Scientist: How does an antibody grip a surface where small alanines and a few larger hydrophobic side chains lie among amides and acids? That is the problem at this helix-and-loop site on an HPt domain-containing protein from Alteromonadaceae.

The target sequence is: MVLDKQEALDRLGGNIDLLKMLVTKFVGDYQAIPQDINQFLAAGNTEEALRYVHSIKGAAANLGMHDLMQSAKVCEDNIRANNSLTDSEISELDNAYQAVVSASQQL

The starting Fv is: VH: EVQLVESGGGLVQPDGSLRLSCAVSGYDKDIGALMNWIRQTPGKGLEWVASVAKLMAPKYNPSVKGRITISRDGSKNTFYLQMNSLRAEDTAVYYCAKLEELNNLVVIAVWGQGTLVTVSS VL: DIQLTQSPSSLSASVGDRVTITCRASKSLKYKSNSLLNWYQQKPGRAPKLLIYAADNLASGVPSRFSGSGSGTDFTLTISSLQPEDFATYYCQQSYYPEYTFGQGTKVEIK

Co-folded model of the target and the binder:
């Protein structure tokens, strides 16, 4: 599910204006996922990279963005296991984010 | 103080193979930061070839993909560029270069002195 | 793939001259509040040396006569009063994508 509006609304007590505001902020905060992740990994900052993908996962879960949450979990699990992230994994995360951006325009 | 020393350059025939090494000194720990091979020719100037980091899968310039492999040995702080099926256009000075974090941004900040690879019949 | 075009390809100047070199990117290099365009100096037989990072930040140990400016796609390296040791080739380089690219270089020669 790219964006489960009803699940997110239920979590927010039916407040659609709050949902719209939170989704807008989330979209703005994560508009540069490949650059952000590559910045942290290229610097060797494992802890910052982990914190970054964990934050995406948590926010996506709270906002009903299940596909994005799952893509972030893949990145999180690999970083925790000291496995390299591939270009494919990073692009899949960004693709899931872009799908959320498109879906959010229907709110 | 971090220093990079390349080695393994030399004269090689077309279709030959060569392995370049980049030794990192002044740093005792396993290097997690992105390490790069960048080559320089008079006709193309500076050209990024390949890169690798602890948590990033290797990346390659399409112009060398399939013929060149980058690898790291974290226990020795050494990075390698294996070059196969060499061509005349691979003749260049090959630099090893390391990213550093400056003001929360990554930038190529440390370069070795380079090693010359000459592909000639 | 981001193309970087430097201008001019070469120039001749005298000691004390103000020198400007431009770099144009085929796509915006803006990342948050920074533009990820770097400048390097290279003397013959030596490795490149970082001068400016993120468009306008002077690298450690680089003389204050060097400065960078610009944002997005258009960038400038300025040497306010050219010194004998500044005769070299200058390269711009983008770090927006990890598939790094360089400008073709600008050679600064003594007039």
């Amino acid at each position: 599910m790219v964006l489960d509006k009803q699940e997110a609304l239920d979590r927010l007590g039916g407040n659609i204006d709050l949902l719209k505001m939170l989704v807008t902020k989330f979209v703005g905060d994560y508009q540069a996922i490949p650059q952000d992740i590559n910045q942290f990994l290229a610097a060797g900052n494992t802890e910052e990279a982990l914190r970054y993908v964990h934050s995406i996962k948590g926010a996506a879960a709270n906002l009903g963005m299940h596909d994005l949450m799952q893509s972030a979990k893949v990145c999180e699990d690999n970083i925790r296991a000291n496995n390299s992230l591939t270009d494919s994994e990073i692009s899949e995360l960004d693709n899931a984010y872009q799908a959320v951006v498109s879906a959010s325009q229907q709110l | 103080e971090v220093q990079l020393v390349e080695s393994g350059g030399g004269l090689v025939q077309p279709d030959g193979s060569l392995r370049l090494s980049c030794a990192v000194s002044g740093y005792d720990k396993d290097i997690g930061a992105l390490m790069n091979w960048i080559r320089q020719t008079p006709g193309k100037g500076l050209e990024w070839v390949a890169s690798v980091a602890k948590l990033m899968a290797p990346k390659y310039n399409p112009s060398v993909k399939g013929r060149i492999t980058i690898s790291r040995d974290g226990s020795k702080n050494t990075f390698y560029l294996q070059m196969n099926s060499l061509r005349a256009e691979d003749t260049a000075v090959y630099y090893c270069a390391k990213l550093e974090e400056l003001n929360n941004l990554v930038v190529i900040a440390v370069w070795g002195q380079g090693t010359l690879v000459t592909v000639s019949s | 793939d981001i193309q970087l075009t430097q201008s001019p390809s070469s120039l001749s100047a005298s000691v004390g001259d103000r020198v400007t070199i431009t770099c144009r990117a085929s796509k915006s290099l803006k990342y948050k509040s920074n533009s990820l365009l770097n400048w390097y100096q290279q003397k013959p037989g030596r490795a490149p040396k970082l001068l400016i990072y993120a468009a306008d930040n002077l690298a450690s140990g680089v003389p204050s006569r060097f400065s960078g400016s610009g944002s997005g796609t258009d960038f400038t390296l300025t040497i306010s009063s050219l010194q004998p040791e500044d005769f070299a080739t200058y390269y711009c380089q983008q770090s927006y994508y990890p598939e790094y690219t360089f400008g073709q270089g600008t050679k600064v020669e003594i007039k």

Colleague: All structures and binding outcomes here are computational estimates, and none has been measured. Numbering runs sequentially along each chain. Binder residues carry VH or VL, and the rest are the target's. Each design is compared with the incumbent, the best so far.

Scientist: What does VH V106E do in CDR-H3?

Colleague: It is predicted to impair binding severely. VH Val106 rests against Gln39, Ala42 and Ala43, while the mutant has no reliable pose. This helical patch probably offers a buried charge little compensation.

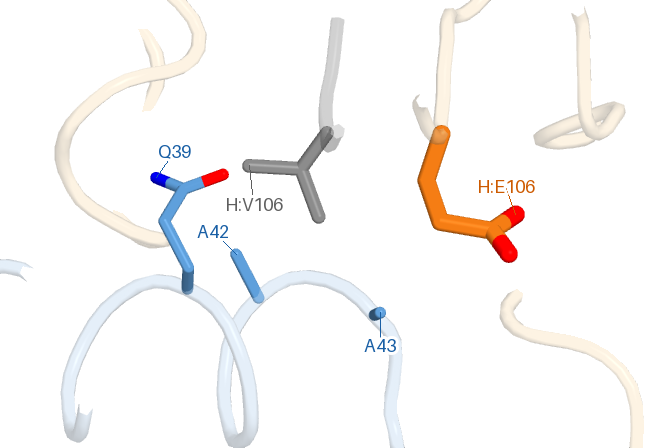
VH V106E near target Gln39, Ala42 and Ala43, with the old side chain gray, the new one orange and target residues blue. Here and below, any dashes link polar atoms that lie close in one sampled model; only those that persist from model to model count as bonds in the text.

Scientist: And VH K59Q, in CDR-H2?

Colleague: That ranks far worse. VH Lys59 forms a salt bridge with Asp87, which neutral glutamine cannot reproduce. The loss may matter, though the mutant complex is too uncertain to inspect.

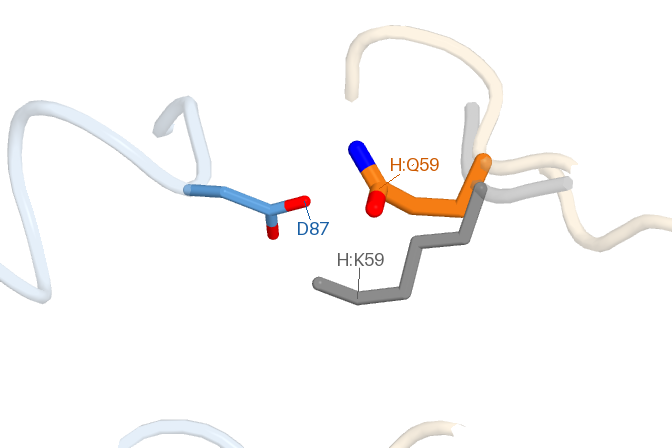
VH K59Q laid onto the earlier pose, beside target Asp87.

Scientist: What about VH M56R in the same loop?

Colleague: It ranks about level, so the incumbent stays. VH Met56 touches Asn38, Leu41 and Ala42. Arginine keeps Leu41 and hydrogen-bonds to Asn38, perhaps trading packing evenly for a polar contact.

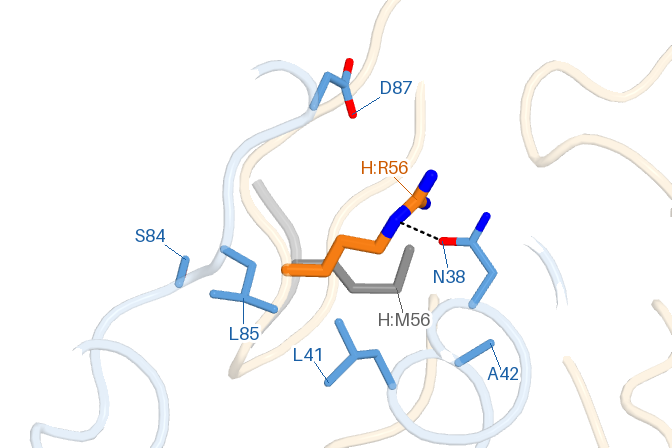
VH M56R near target Asn38, Leu41 and Ala42.

Scientist: And VH M56Y?

Colleague: It is expected to enhance affinity and is carried forward. Tyrosine retains methionine's partners, reaches Ile90 and hydrogen-bonds to Asn38. That broader fit seems to outweigh VH Leu55 losing touch with Leu41.

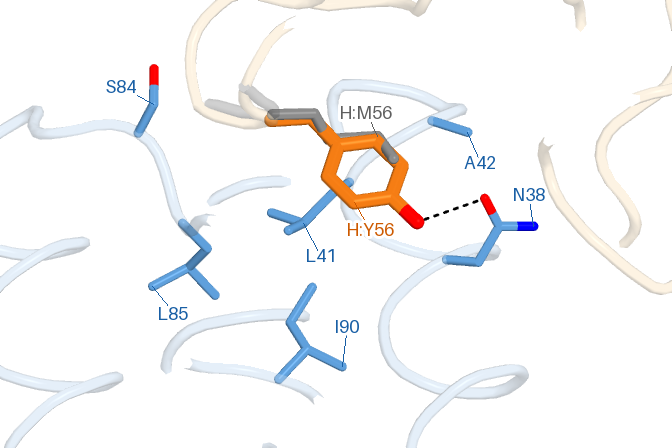
VH M56Y near target Asn38, Leu41, Ala42 and Ile90.

Scientist: How does VH L99I fare in CDR-H3?

Colleague: It outperforms the incumbent in silico and replaces it. Leucine lies against Ala42, whereas isoleucine, which branches closer to the backbone, only grazes it. The contacts don't explain the gain.

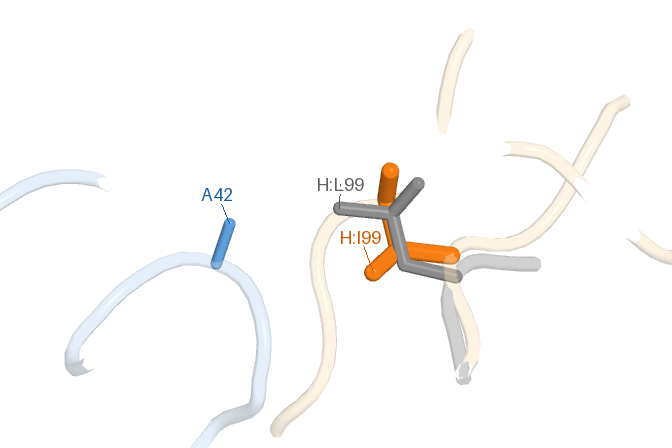
VH L99I beside target Ala42.

Scientist: Suppose VH I31N, A33Q and L34M in CDR-H1 come together with VH K59H.

Colleague: That design ranks better, and all four are kept. VH residue 31 has no lasting target contact either way. VH Gln33 settles against Ala43, which alanine merely brushed, and VH Met34 preserves leucine's packing and backbone hydrogen bond with Ala42. VH His59 leans on Asp87 in place of the salt bridge.

Nearby, VH Tyr56 switches its hydrogen bond from Asn38 to Asp87, VH Leu55 exchanges Asn82 for Leu41 and Gly44, and VH Lys54 loses a backbone hydrogen bond to Ser84. No single mutation can take the credit.

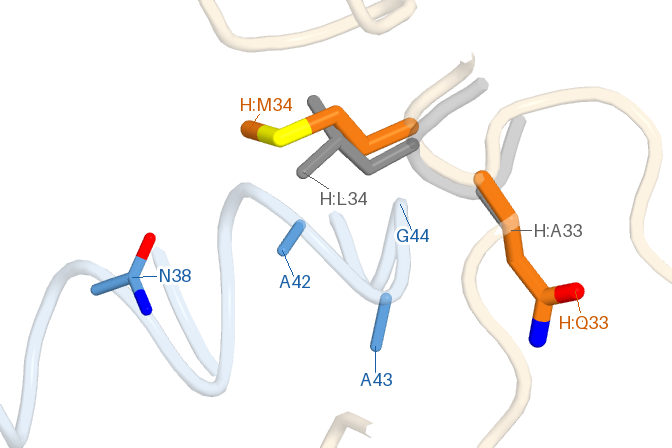
VH A33Q and L34M near target Ala42, Ala43 and Gly44.

Scientist: What follows from VH H59E?

Colleague: It is expected to be a much weaker binder. Glutamate still touches Asp87, but now two negative charges sit together and presumably repel. The bond from VH Tyr56 to Asp87 also disappears.

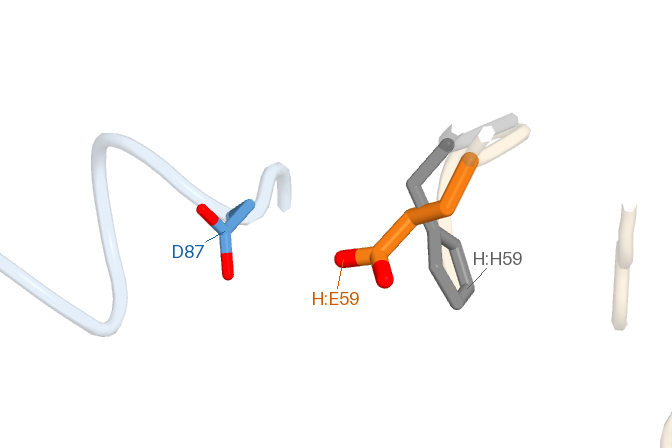
VH H59E beside target Asp87.

Scientist: Over in CDR-L3, what does VL P98T do?

Colleague: Predicted binding hardly changes, and proline stays. Both residues rest on Asn38, suggesting that this contact doesn't require proline's ring.

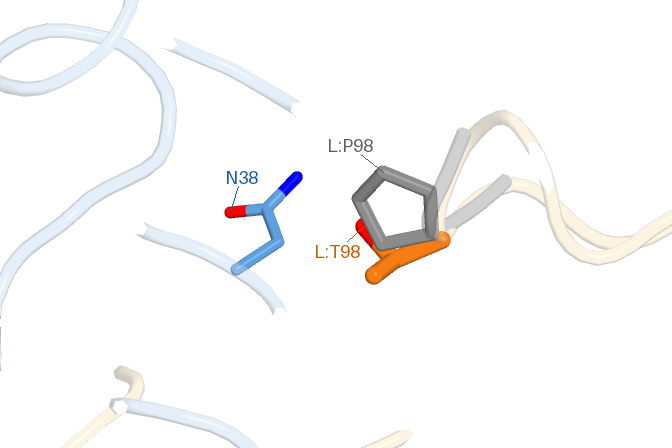
VL P98T beside target Asn38.

Scientist: How about VH V106L?

Colleague: It underperforms badly in silico. In the incumbent, valine fits against Gln39, Ala42 and Ala43, and its backbone hydrogen-bonds to Gln39. Leucine yields no trustworthy pose despite also being hydrophobic, so size and branching probably matter.

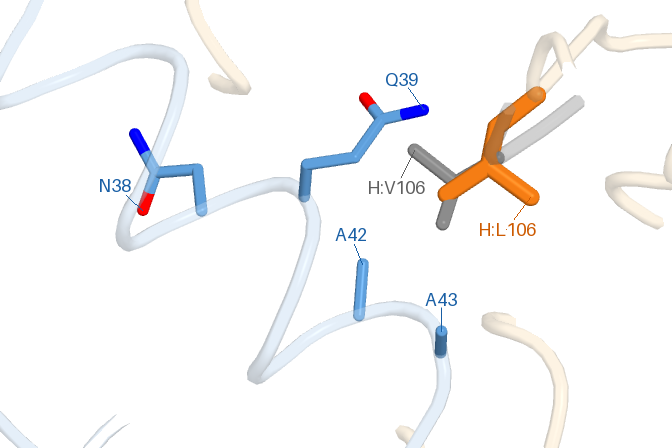
VH V106L near target Gln39, Ala42 and Ala43.

Scientist: Take VH G32Y, M34F and I99L together with VL K32Q.

Colleague: They are expected to reduce affinity sharply, and no dependable pose emerges. In the incumbent, VH Gly32 skims Ala42 and Gly44, VH Met34 and VH Ile99 touch Ala42, and VL Lys32 pairs with Asp36. The added rings might crowd the helix, and glutamine removes a charge, but these effects can't be separated.

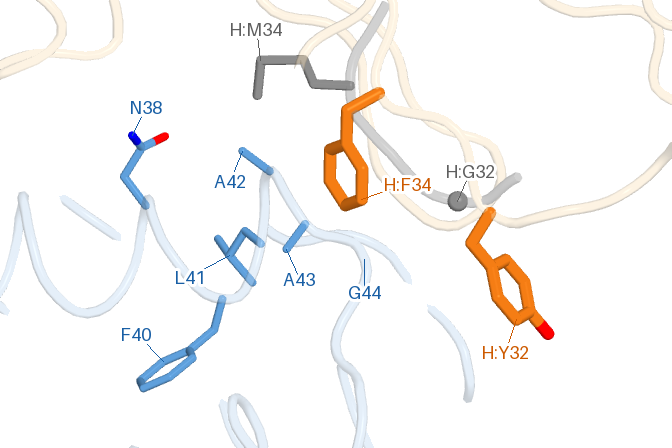
VH M34F and G32Y laid onto the earlier pose, near target Ala42, Ala43 and Gly44.

Scientist: What happens with VH Y56I?

Colleague: It ranks about the same, so tyrosine remains. Isoleucine gives up Ile90 and the Asp87 hydrogen bond but covers Leu41 and Ala42. Aliphatic packing can apparently serve about as well here.

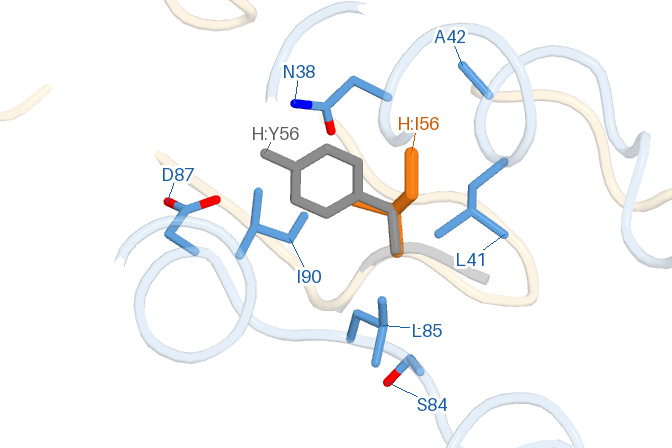
VH Y56I near target Leu41, Ala42, Asp87 and Ile90.

Scientist: And VH I99F?

Colleague: This is predicted to impair binding. Isoleucine sits against Ala42 in the current incumbent, while phenylalanine scarcely meets it. VH Leu55 also trades Leu41 and Gly44 for Ile79 and Asn82, so the ring's bulk may disturb the neighbouring fit.

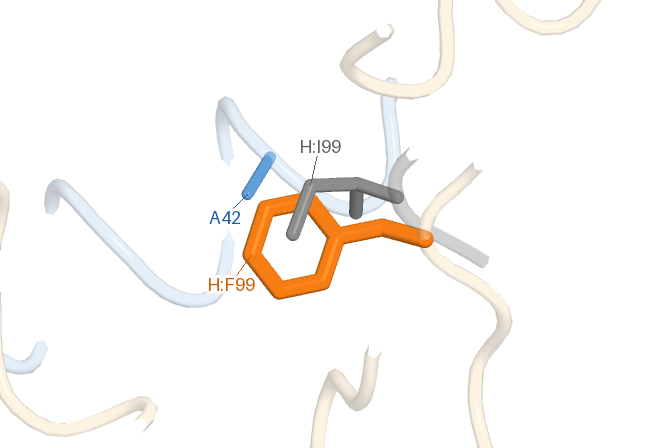
VH I99F beside target Ala42.

Scientist: What does VL K32H do in CDR-L1?

Colleague: Expected affinity is essentially unchanged, and lysine is retained. Its salt bridge to Asp36 becomes a histidine hydrogen bond, which appears to be an adequate substitute.

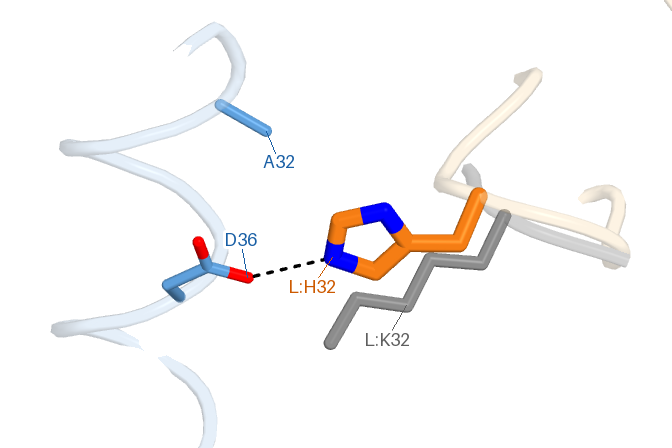
VL K32H near target Ala32 and Asp36.

Scientist: How does VH Y56F compare?

Colleague: It ranks far worse. Tyrosine touches Leu41 and Ile90 and bonds to Asp87, but phenylalanine holds no consistent contact, and the binder shifts position. The hydroxyl may help seat a ring here, although isoleucine manages without one.

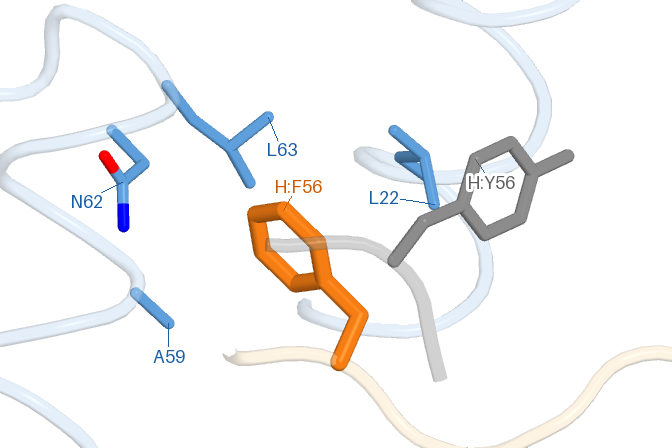
VH Y56F with the old binder laid onto the new pose, near target Leu22, Ala59, Asn62 and Leu63.

Scientist: What about VH V106H?

Colleague: A much weaker binder is expected. Valine's fit on Gln39, Ala42 and Ala43 gives way to an unresolved pose. Glutamate, leucine and histidine differ chemically, but all are larger than valine and lack its beta branch, which points to a shape constraint.

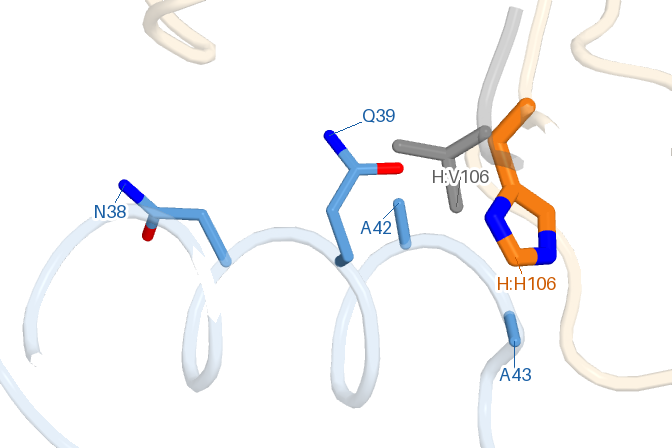
VH V106H near target Gln39, Ala42 and Ala43.

Scientist: Consider VH Q33G and Y56R with VL Y97L and P98L.

Colleague: The combination underperforms in silico. VH Gly33 only brushes Ala43, and VH Arg56 keeps Leu41 without Ile90 or the Asp87 bond. VL Leu97 loses tyrosine's faint touch on Pro34 and Gln35, while VL Leu98 adds Ala42 to Asn38. VH His59 gains a hydrogen bond to Asp87, but backbone bonds from VH Ala57 to Leu85 and VL Tyr96 to Gln35 vanish. Those losses may contribute, though no one mutation can be blamed.

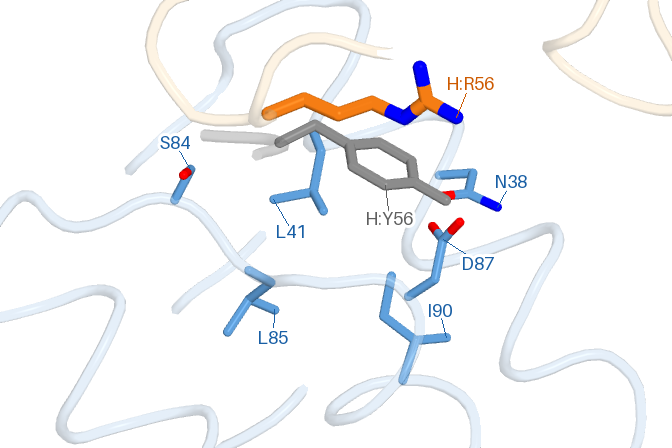
VH Y56R near target Leu41, Asp87 and Ile90.

Scientist: And VL P98A?

Colleague: It roughly ties with the incumbent, which stays. Alanine barely reaches Asn38, so proline's packing there probably contributes little.

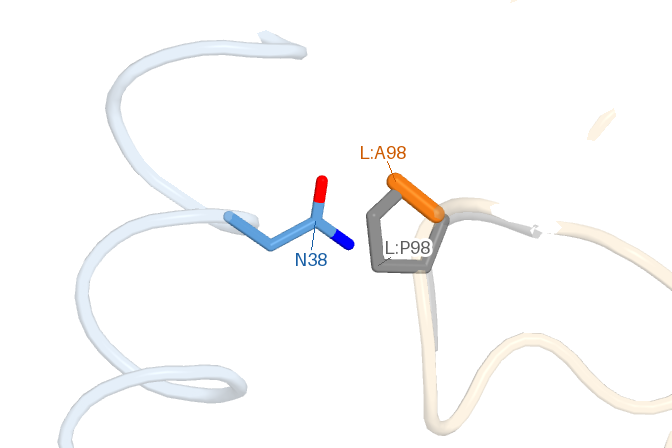
VL P98A beside target Asn38.

Scientist: What does VH M34P do?

Colleague: It is predicted to impair binding greatly, leaving no credible pose. Methionine both touches Ala42 and shares a backbone hydrogen bond with it. Proline lacks an amide hydrogen and constrains the loop, either of which could break that pairing.

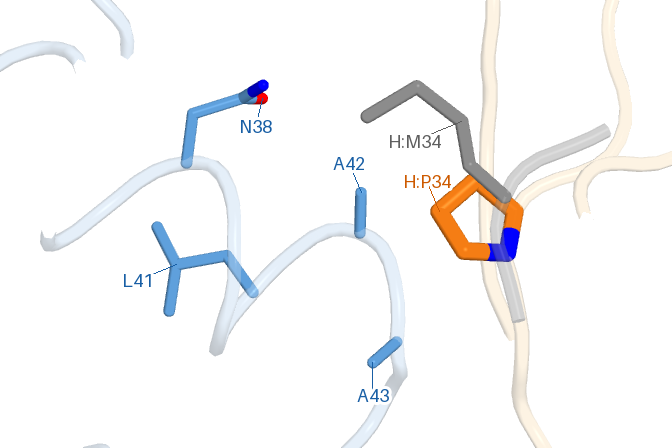
VH M34P laid onto the earlier pose, near target Leu41, Ala42 and Ala43.

Scientist: Which design comes out best overall?

Colleague: The one carrying VH I31N, A33Q, L34M, M56Y, K59H and L99I, with VL unchanged. It ranks far better than the start, and its interface is confidently predicted.

Its sequence is: VH: EVQLVESGGGLVQPDGSLRLSCAVSGYDKDNGQMMNWIRQTPGKGLEWVASVAKLYAPHYNPSVKGRITISRDGSKNTFYLQMNSLRAEDTAVYYCAKIEELNNLVVIAVWGQGTLVTVSS VL: DIQLTQSPSSLSASVGDRVTITCRASKSLKYKSNSLLNWYQQKPGRAPKLLIYAADNLASGVPSRFSGSGSGTDFTLTISSLQPEDFATYYCQQSYYPEYTFGQGTKVEIK

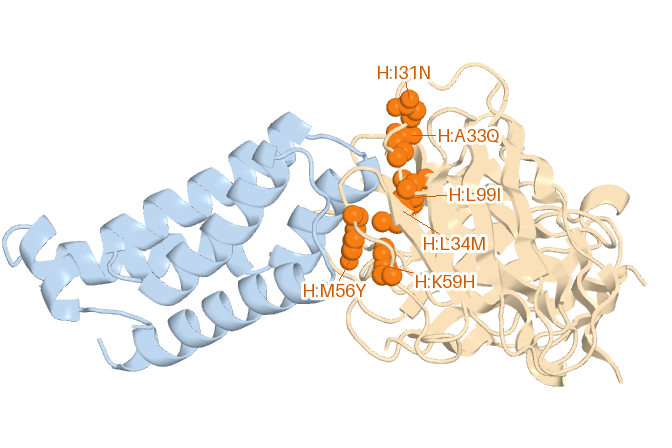
The final complex, with the target pale blue, the binder pale orange and side chains that differ from the start as orange spheres.

Scientist: So what does this target want from a binder?

Colleague: The predictions favor a close fit around Ala42: compact valine at VH 106, isoleucine over leucine or phenylalanine at VH 99, and a residue such as methionine or leucine at VH 34 whose backbone can bond to Ala42. VH Leu55 and VH Ala57 add backbone bonds to Leu85. Between them, VH 56 does best with tyrosine or isoleucine against Leu41.

At the acids, they favor histidine or lysine, both at VH 59 facing Asp87 and at VL 32 facing Asp36. VL Tyr31 and VL Tyr96 hold Asp36 and Gln35, while VL 98 accepts proline, threonine or alanine. They disfavor larger residues at VH 106, proline at VH 34, phenylalanine at VH 56, and glutamate or glutamine at VH 59.